# A minibinder against a Bradyrhizobium DUF6197 protein

The target is a DUF6197 family protein from Bradyrhizobium sp. SZCCHNS3053.

Target sequence: MRKISELLTDARAIIEDKSHWTQEAHARRANGDAVFADDPGAVCFCADGAMRRAAGTTTNAKTGKLIHDDADSQYMSARNYMHVAALRVSGRAAYMGINDGDFDVPGMDPHTAILAVFSAAIDRAKSAEEIGFNGPGSA

Starting binder: MDEKLAFKLLRISIKEAAKNPSAEGIEKLFKVVVLNFPPDIQDKLFEYIEGLEDAKKQKDPKEMKKVLEKLEELVDELEKE

The two are predicted to dock like this:
């Protein structure tokens, strides 16, 4: 199973190109239709959709809910890192609100802000993954 | 952290969001959960708080009420544990 820092890195990479990033929907087809992150026609994603896609989650088409499997568990862990990182970067824990422009983040547009949240989440995930090897005082 | 205090803060935040379901009200819910609960409890709570955000964005007050009721039921169950 992939490390959470690698999952977050892959998700960030999906939306680093602004043309692959969207707001107000997990994902969109080329015509702008909102779709689930696992839709084969999805071409752009919000932060949450990018994590769902990178984790390889599967949406139950009848219920709209994620199937509870290892991918969903990895997605939920990445999501938790993003909420903590969002709070530290902006004072707002709701990273989806940062993505969608619901909150003003001084000096940053929503795309720039959400990439900064991903970068902070990646750094914290890497630090957590190293704790067992380095101990508290080695950094 | 005092577990009773954490659940008290959460219930207050839920009641505030129910009275004024705004981006700021839902943000306070996320913030309370991030600051006061461990990750396994956060995961359970986030699912419903994200449902509130979705209902707010879709301007669906019936779904908002439904999700708030389920969130309160979940909080009651979690506090028993």

All structures and effects on binding described here are computed predictions, not experimental measurements.

## F46->Q

F46->Q is expected to reduce affinity. In the starting binder, F46 on helix 3 rests against target N80 and H83. Glutamine hydrogen-bonds to these residues and to R79, and lies against target M76. However, binder E50 trades its salt bridge with target R79 for one with R52, and binder F30 leaves target M96. The new hydrogen bonds apparently do not repay the loss of the ring and the shifts around it. The starting design remains the running best.

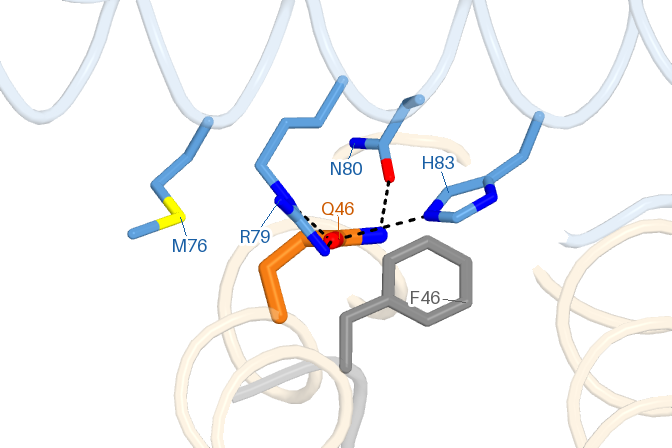
F46->Q, with the old side chain in gray, the new one in orange, and target M76, R79, N80 and H83 in blue. These views use one predicted model apiece and draw its polar contacts as dashes; the text goes by what most predictions agree on, which may be fewer bonds.

## E27->V + F46->H + E53->D

A large loss of affinity is predicted for E27->V + F46->H + E53->D. The candidate cannot be placed reliably on the target, so its contacts are unknown. In the running best, E27 on helix 2 hydrogen-bonds to the backbone of target A93 and A94, which a valine side chain cannot do. That is a plausible cause, but the replacement of F46, or the shortening of E53 beside target M96, may also contribute.

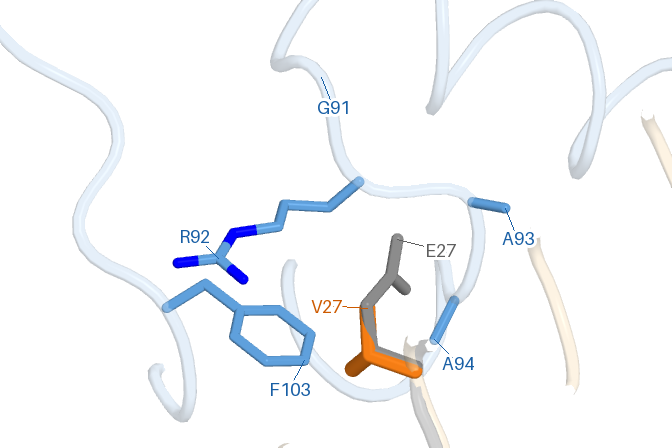
E27->V laid onto the earlier design's pose, beside target R92, A93, A94 and F103.

## P39->A

P39->A is expected to leave affinity essentially unchanged. This binder loop residue only grazes target N80, and alanine does the same while also brushing target P136. Binder E50 gains a hydrogen bond to target H83, to no evident benefit. The position seems peripheral, and proline stays.

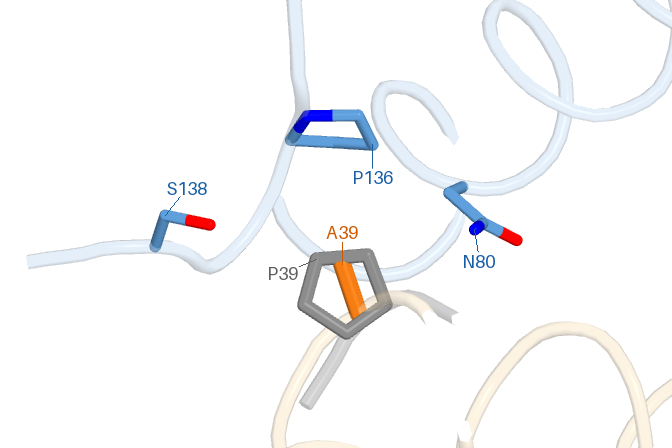
P39->A near target N80, P136 and S138.

## E24->V + D43->Y + F46->L

The candidate E24->V + D43->Y + F46->L is expected to reduce affinity sharply. Valine at binder position 24 gives up a salt bridge to target R92. Tyrosine loses the hydrogen bond from binder D43 to target N80 and only skims M76, while leucine scarcely reaches the N80 and H83 surface that F46 covers. Each new side chain engages less than the old one, so the loss cannot be assigned to any one of them.

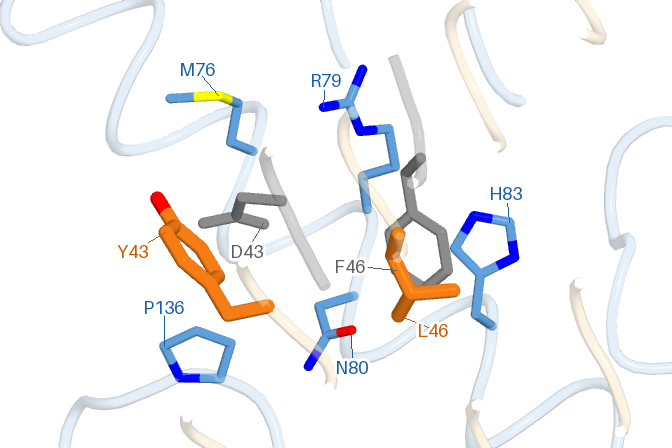
D43->Y and F46->L facing target M76, R79, N80 and H83.

## E24->I + L35->R + E50->Y

Predicted affinity falls with E24->I + L35->R + E50->Y. Isoleucine cannot keep the salt bridge to target R92, and arginine on helix 2 makes only glancing contact with target L87, where leucine offers a hydrophobic match. Tyrosine lies against target R79 and M96 and hydrogen-bonds to H83, but lacks the charge with which E50 pairs with R79. Binder K57 also loses its salt bridges to target E24 and D102. Together, these losses seem to outweigh the new contacts.

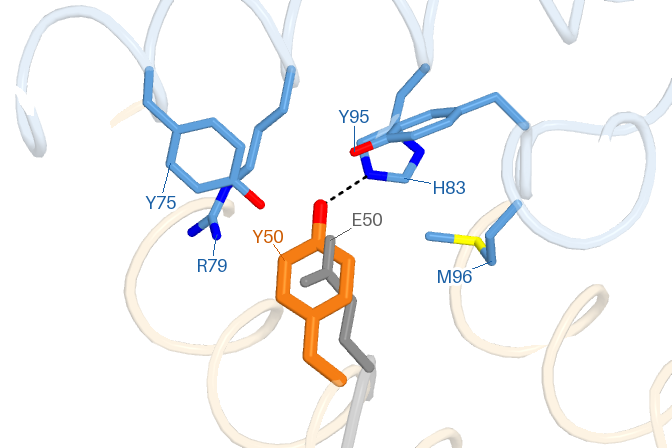
E50->Y among target Y75, R79, H83 and M96.

## K57->R

K57->R is expected to enhance affinity. On helix 3, the lysine forms salt bridges with target E24, D100 and D102. Arginine keeps the bridge to D100 and rests against target E24, perhaps because its broad, flat guanidinium group fits these loops better. Elsewhere, binder Q42 and E50 gain hydrogen bonds to target N80 and H83, respectively, and binder E53 no longer sits close to the like charge of target D102. This candidate becomes the running best.

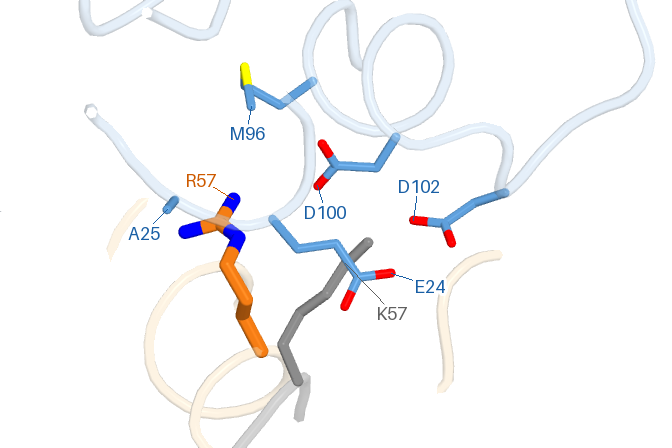
K57->R beside target E24, D100 and D102.

## E50->F

E50->F is expected to reduce affinity substantially. The binder's glutamate forms a salt bridge with target R79 and a hydrogen bond with H83. Phenylalanine can make neither and settles against target M96 instead, while binder Q42 loses its bond to target N80. Hydrophobic contact appears to be a poor substitute for polar pairing at this site.

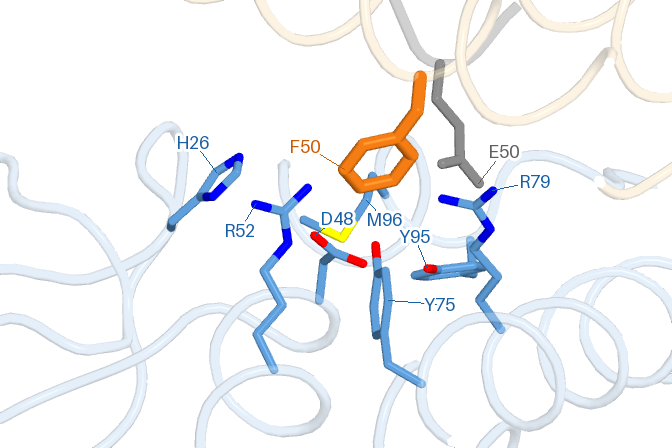
E50->F near target R52, Y75, R79 and M96.

## L35->F + D43->A + E50->R

With L35->F + D43->A + E50->R, the predicted drop in affinity is steep. No dependable binding arrangement emerges, so any explanation rests on the old contacts. Arginine would bring positive charge toward target R79, alanine cannot hydrogen-bond to target N80, and phenylalanine may be too bulky beside target L87. The charge reversal is a natural suspect, though it is not tested alone.

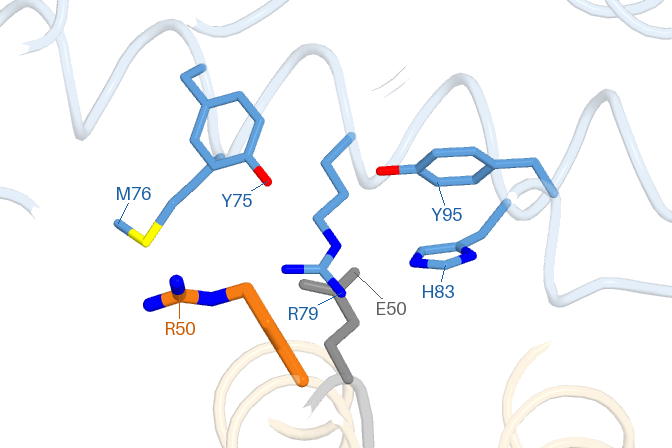
E50->R with target Y75, M76, R79 and H83.

## E27->D

The shorter acid introduced by E27->D is expected to enhance affinity. Aspartate preserves the hydrogen bonds to the backbone of target A93 and A94, along with the contacts to R92 and F103. It adds a salt bridge to R92 and sits against A94. The shorter reach probably lets the carboxylate serve both the backbone and the arginine, even though binder K31 now lies near that same positive charge. D27 is carried forward.

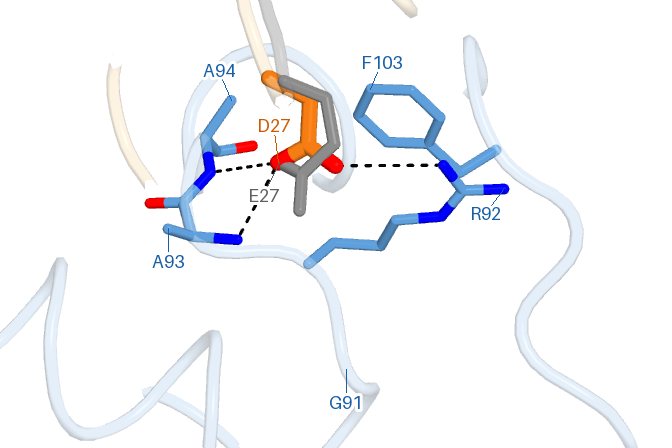
E27->D at the target loop containing R92, A93 and A94, with F103 nearby.

## E50->N

For E50->N, the prediction is a large reduction in affinity. In the running best, binder E50 hydrogen-bonds to target Y75 and pairs with R79, despite the nearby negative charge of target D48. The shorter, neutral asparagine only brushes R79 and H83. Leaving R79 without this acidic partner is a likely cost, and E50 is retained.

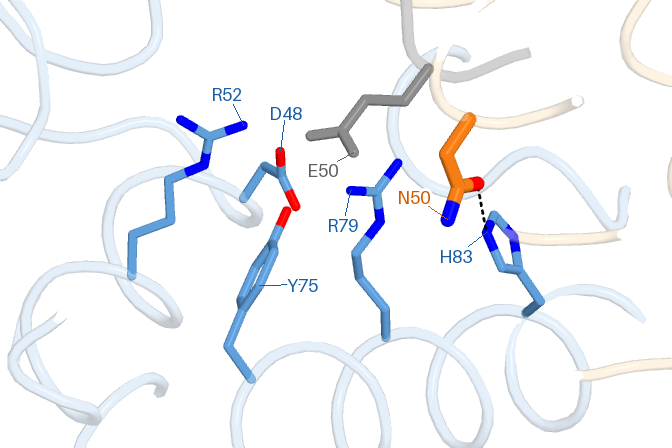
E50->N amid target D48, Y75, R79 and H83.

## F30->L + D43->P + F46->D

The combination F30->L + D43->P + F46->D is expected to enhance affinity. Leucine on helix 2 covers the same target residues as F30, namely H83, A93 and A94. Proline gives up the hydrogen bond to target N80 and is left with a light touch on M76. Aspartate at position 46 lies against target M76, forms a salt bridge with R79 and hydrogen-bonds to H83.

Binder E53 also pairs with R79 now, although binder R57 loses its bridge to target D100. Better charge matching around R79 is a plausible source of the gain, but this candidate does not separate the three changes. All three enter the running best.

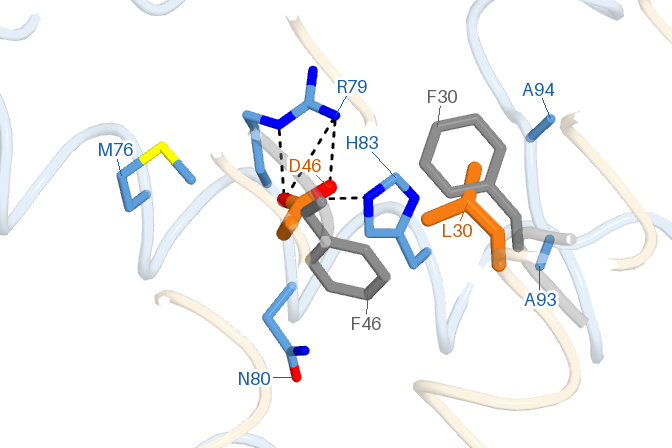
F30->L and F46->D with target M76, R79, H83, A93 and A94.

## A23->L + E50->N + R57->Y

Affinity is expected to rise with A23->L + E50->N + R57->Y. Leucine on helix 2 extends the alanine's contact with target D102 and F103 to M96 and G97. Where R57 rests only on target E24, tyrosine also nestles against A25, H26, C46 and M96 and hydrogen-bonds to D100. Asparagine hydrogen-bonds to target R52, Y75 and R79 without placing a negative charge beside D48. Binder D54 takes over the salt bridge to R52.

E50->N alone is strongly unfavorable in the earlier prediction. It may be acceptable now because binder D46 and E53 supply acidic partners for R79, or the other two changes may simply outweigh its cost. All three are carried forward.

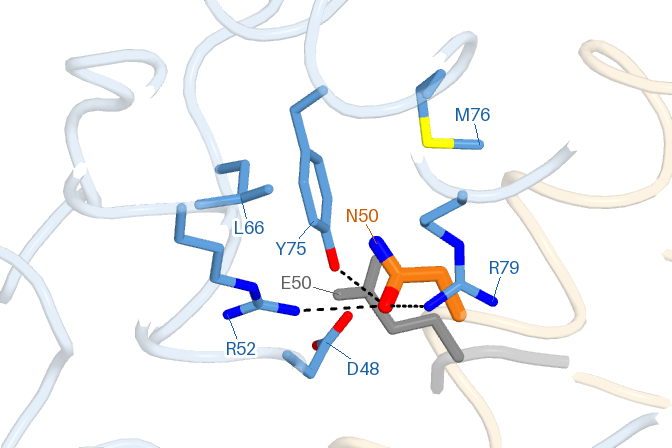
E50->N beside target D48, R52, Y75 and R79.

## D46->Q + N50->Y + Y57->R

D46->Q + N50->Y + Y57->R is expected to reduce affinity greatly. Glutamine gains a hydrogen bond to target N80 but forfeits the salt bridge to R79. Tyrosine at position 50 leans on target M76 and R79 without the asparagine's hydrogen bonds. Arginine at position 57 forms a salt bridge to target D100 and keeps much of the ring's contact, though not that with C46. The weakened polar network around R79 may matter most, but the effects are not separated.

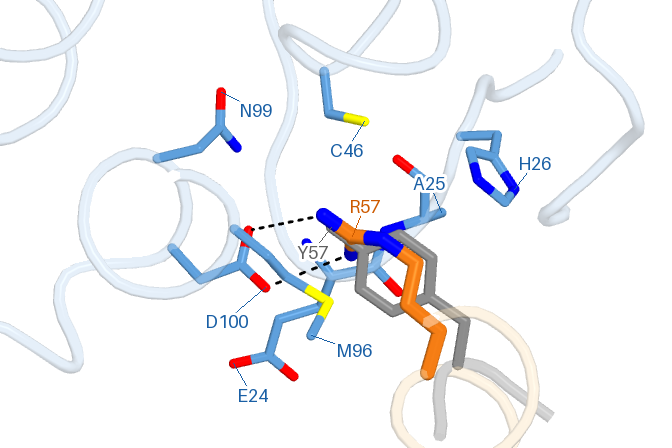
Y57->R among target E24, A25, H26, C46, M96 and D100.

## D46->F

Restoring the original residue through D46->F brings a large predicted loss of affinity. The ring returns to target N80 and H83, abandoning M76 and the salt bridge to R79. Binder Q42 and E47 also lose their hydrogen bonds to target N80 and H68, respectively. This single change supports the value of aspartate here, at least when position 50 is neutral. Since glutamine fares worse than phenylalanine in the starting design, the advantage probably involves charge and not polarity alone.

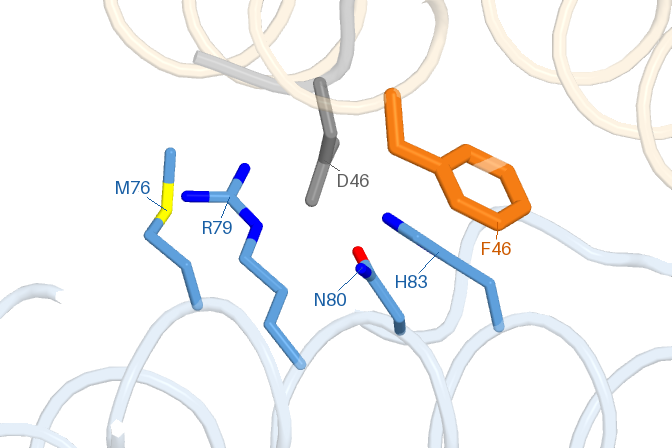
D46->F facing target M76, R79, N80 and H83.

## E47->K

Little difference in affinity is expected from E47->K. The glutamate on helix 3 touches and hydrogen-bonds to target H68. Lysine keeps the touch, reaches target M76 and forms a salt bridge with D72, while binder N50 loses its hydrogen bond to target R79. The gains and losses seem to balance, and E47 stays.

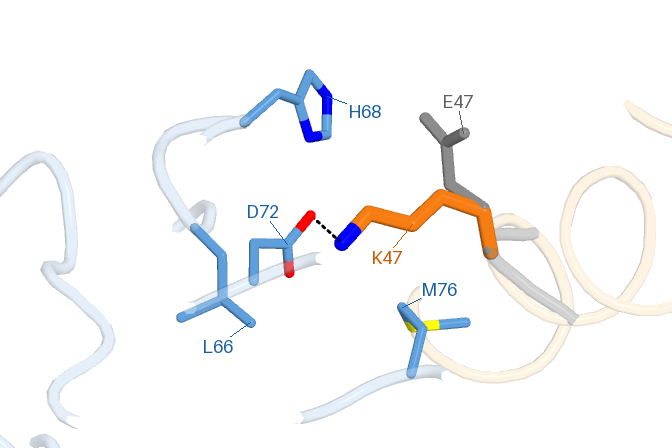
E47->K near target H68, D72 and M76.

## L74->A

L74->A is predicted to have no appreciable effect on affinity. Neither side chain at this position on binder helix 4 makes lasting contact with the target, which fits the neutral result. The running best keeps its leucine.

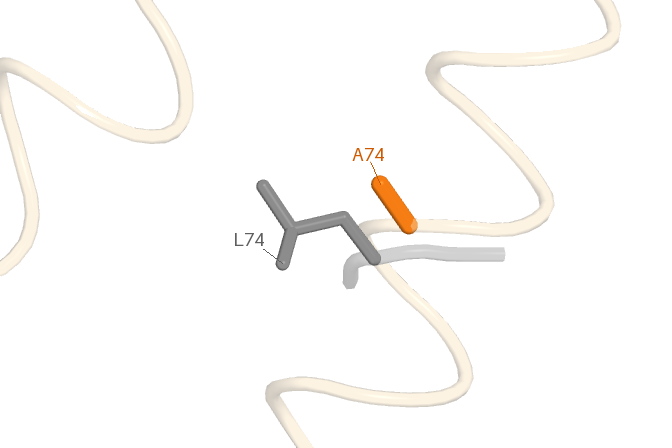
L74->A, with no target residue close enough to be drawn.

## The resulting design

The best design overall carries A23->L + E27->D + F30->L + D43->P + F46->D + E50->N + K57->Y. Its interface is modelled with confidence, and its predicted affinity is far higher than that of the starting binder.

Final binder: MDEKLAFKLLRISIKEAAKNPSLEGIDKLLKVVVLNFPPDIQPKLDEYINGLEDAKYQKDPKEMKKVLEKLEELVDELEKE

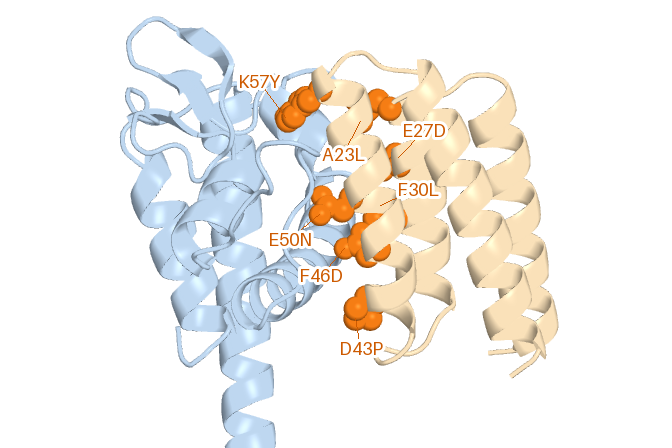
The whole final complex, with the target in pale blue, the binder in pale orange, and side chains that differ from the start as orange spheres.

## What the predictions favor

On binder helix 2, the predictions favor a short acid at position 27, where it engages target R92 and the backbone of A93 and A94. Binder E24 also pairs with R92. Around them, hydrophobic L23 covers target M96 and F103, L30 and V34 meet H83, and L35 meets L87.

On helix 3, they favor acidic partners for target R79, supplied by D46 and E53. With those present, a small polar asparagine at position 50 can link target R52, Y75 and R79, while binder D54 pairs with R52. At position 57, arginine is preferred to lysine, and tyrosine gives the broadest contact with the target loops, although it is introduced only alongside other changes. Positions 39, 47 and 74 tolerate the substitutions tried.

The predictions argue against removing the acid that faces R79 without supplying another, and against aromatic rings at position 50 or in place of D46. Hydrophobic replacements for binder residues 24 and 27, and arginine at 35 or 50, also look unfavorable, though that evidence comes only from combined changes.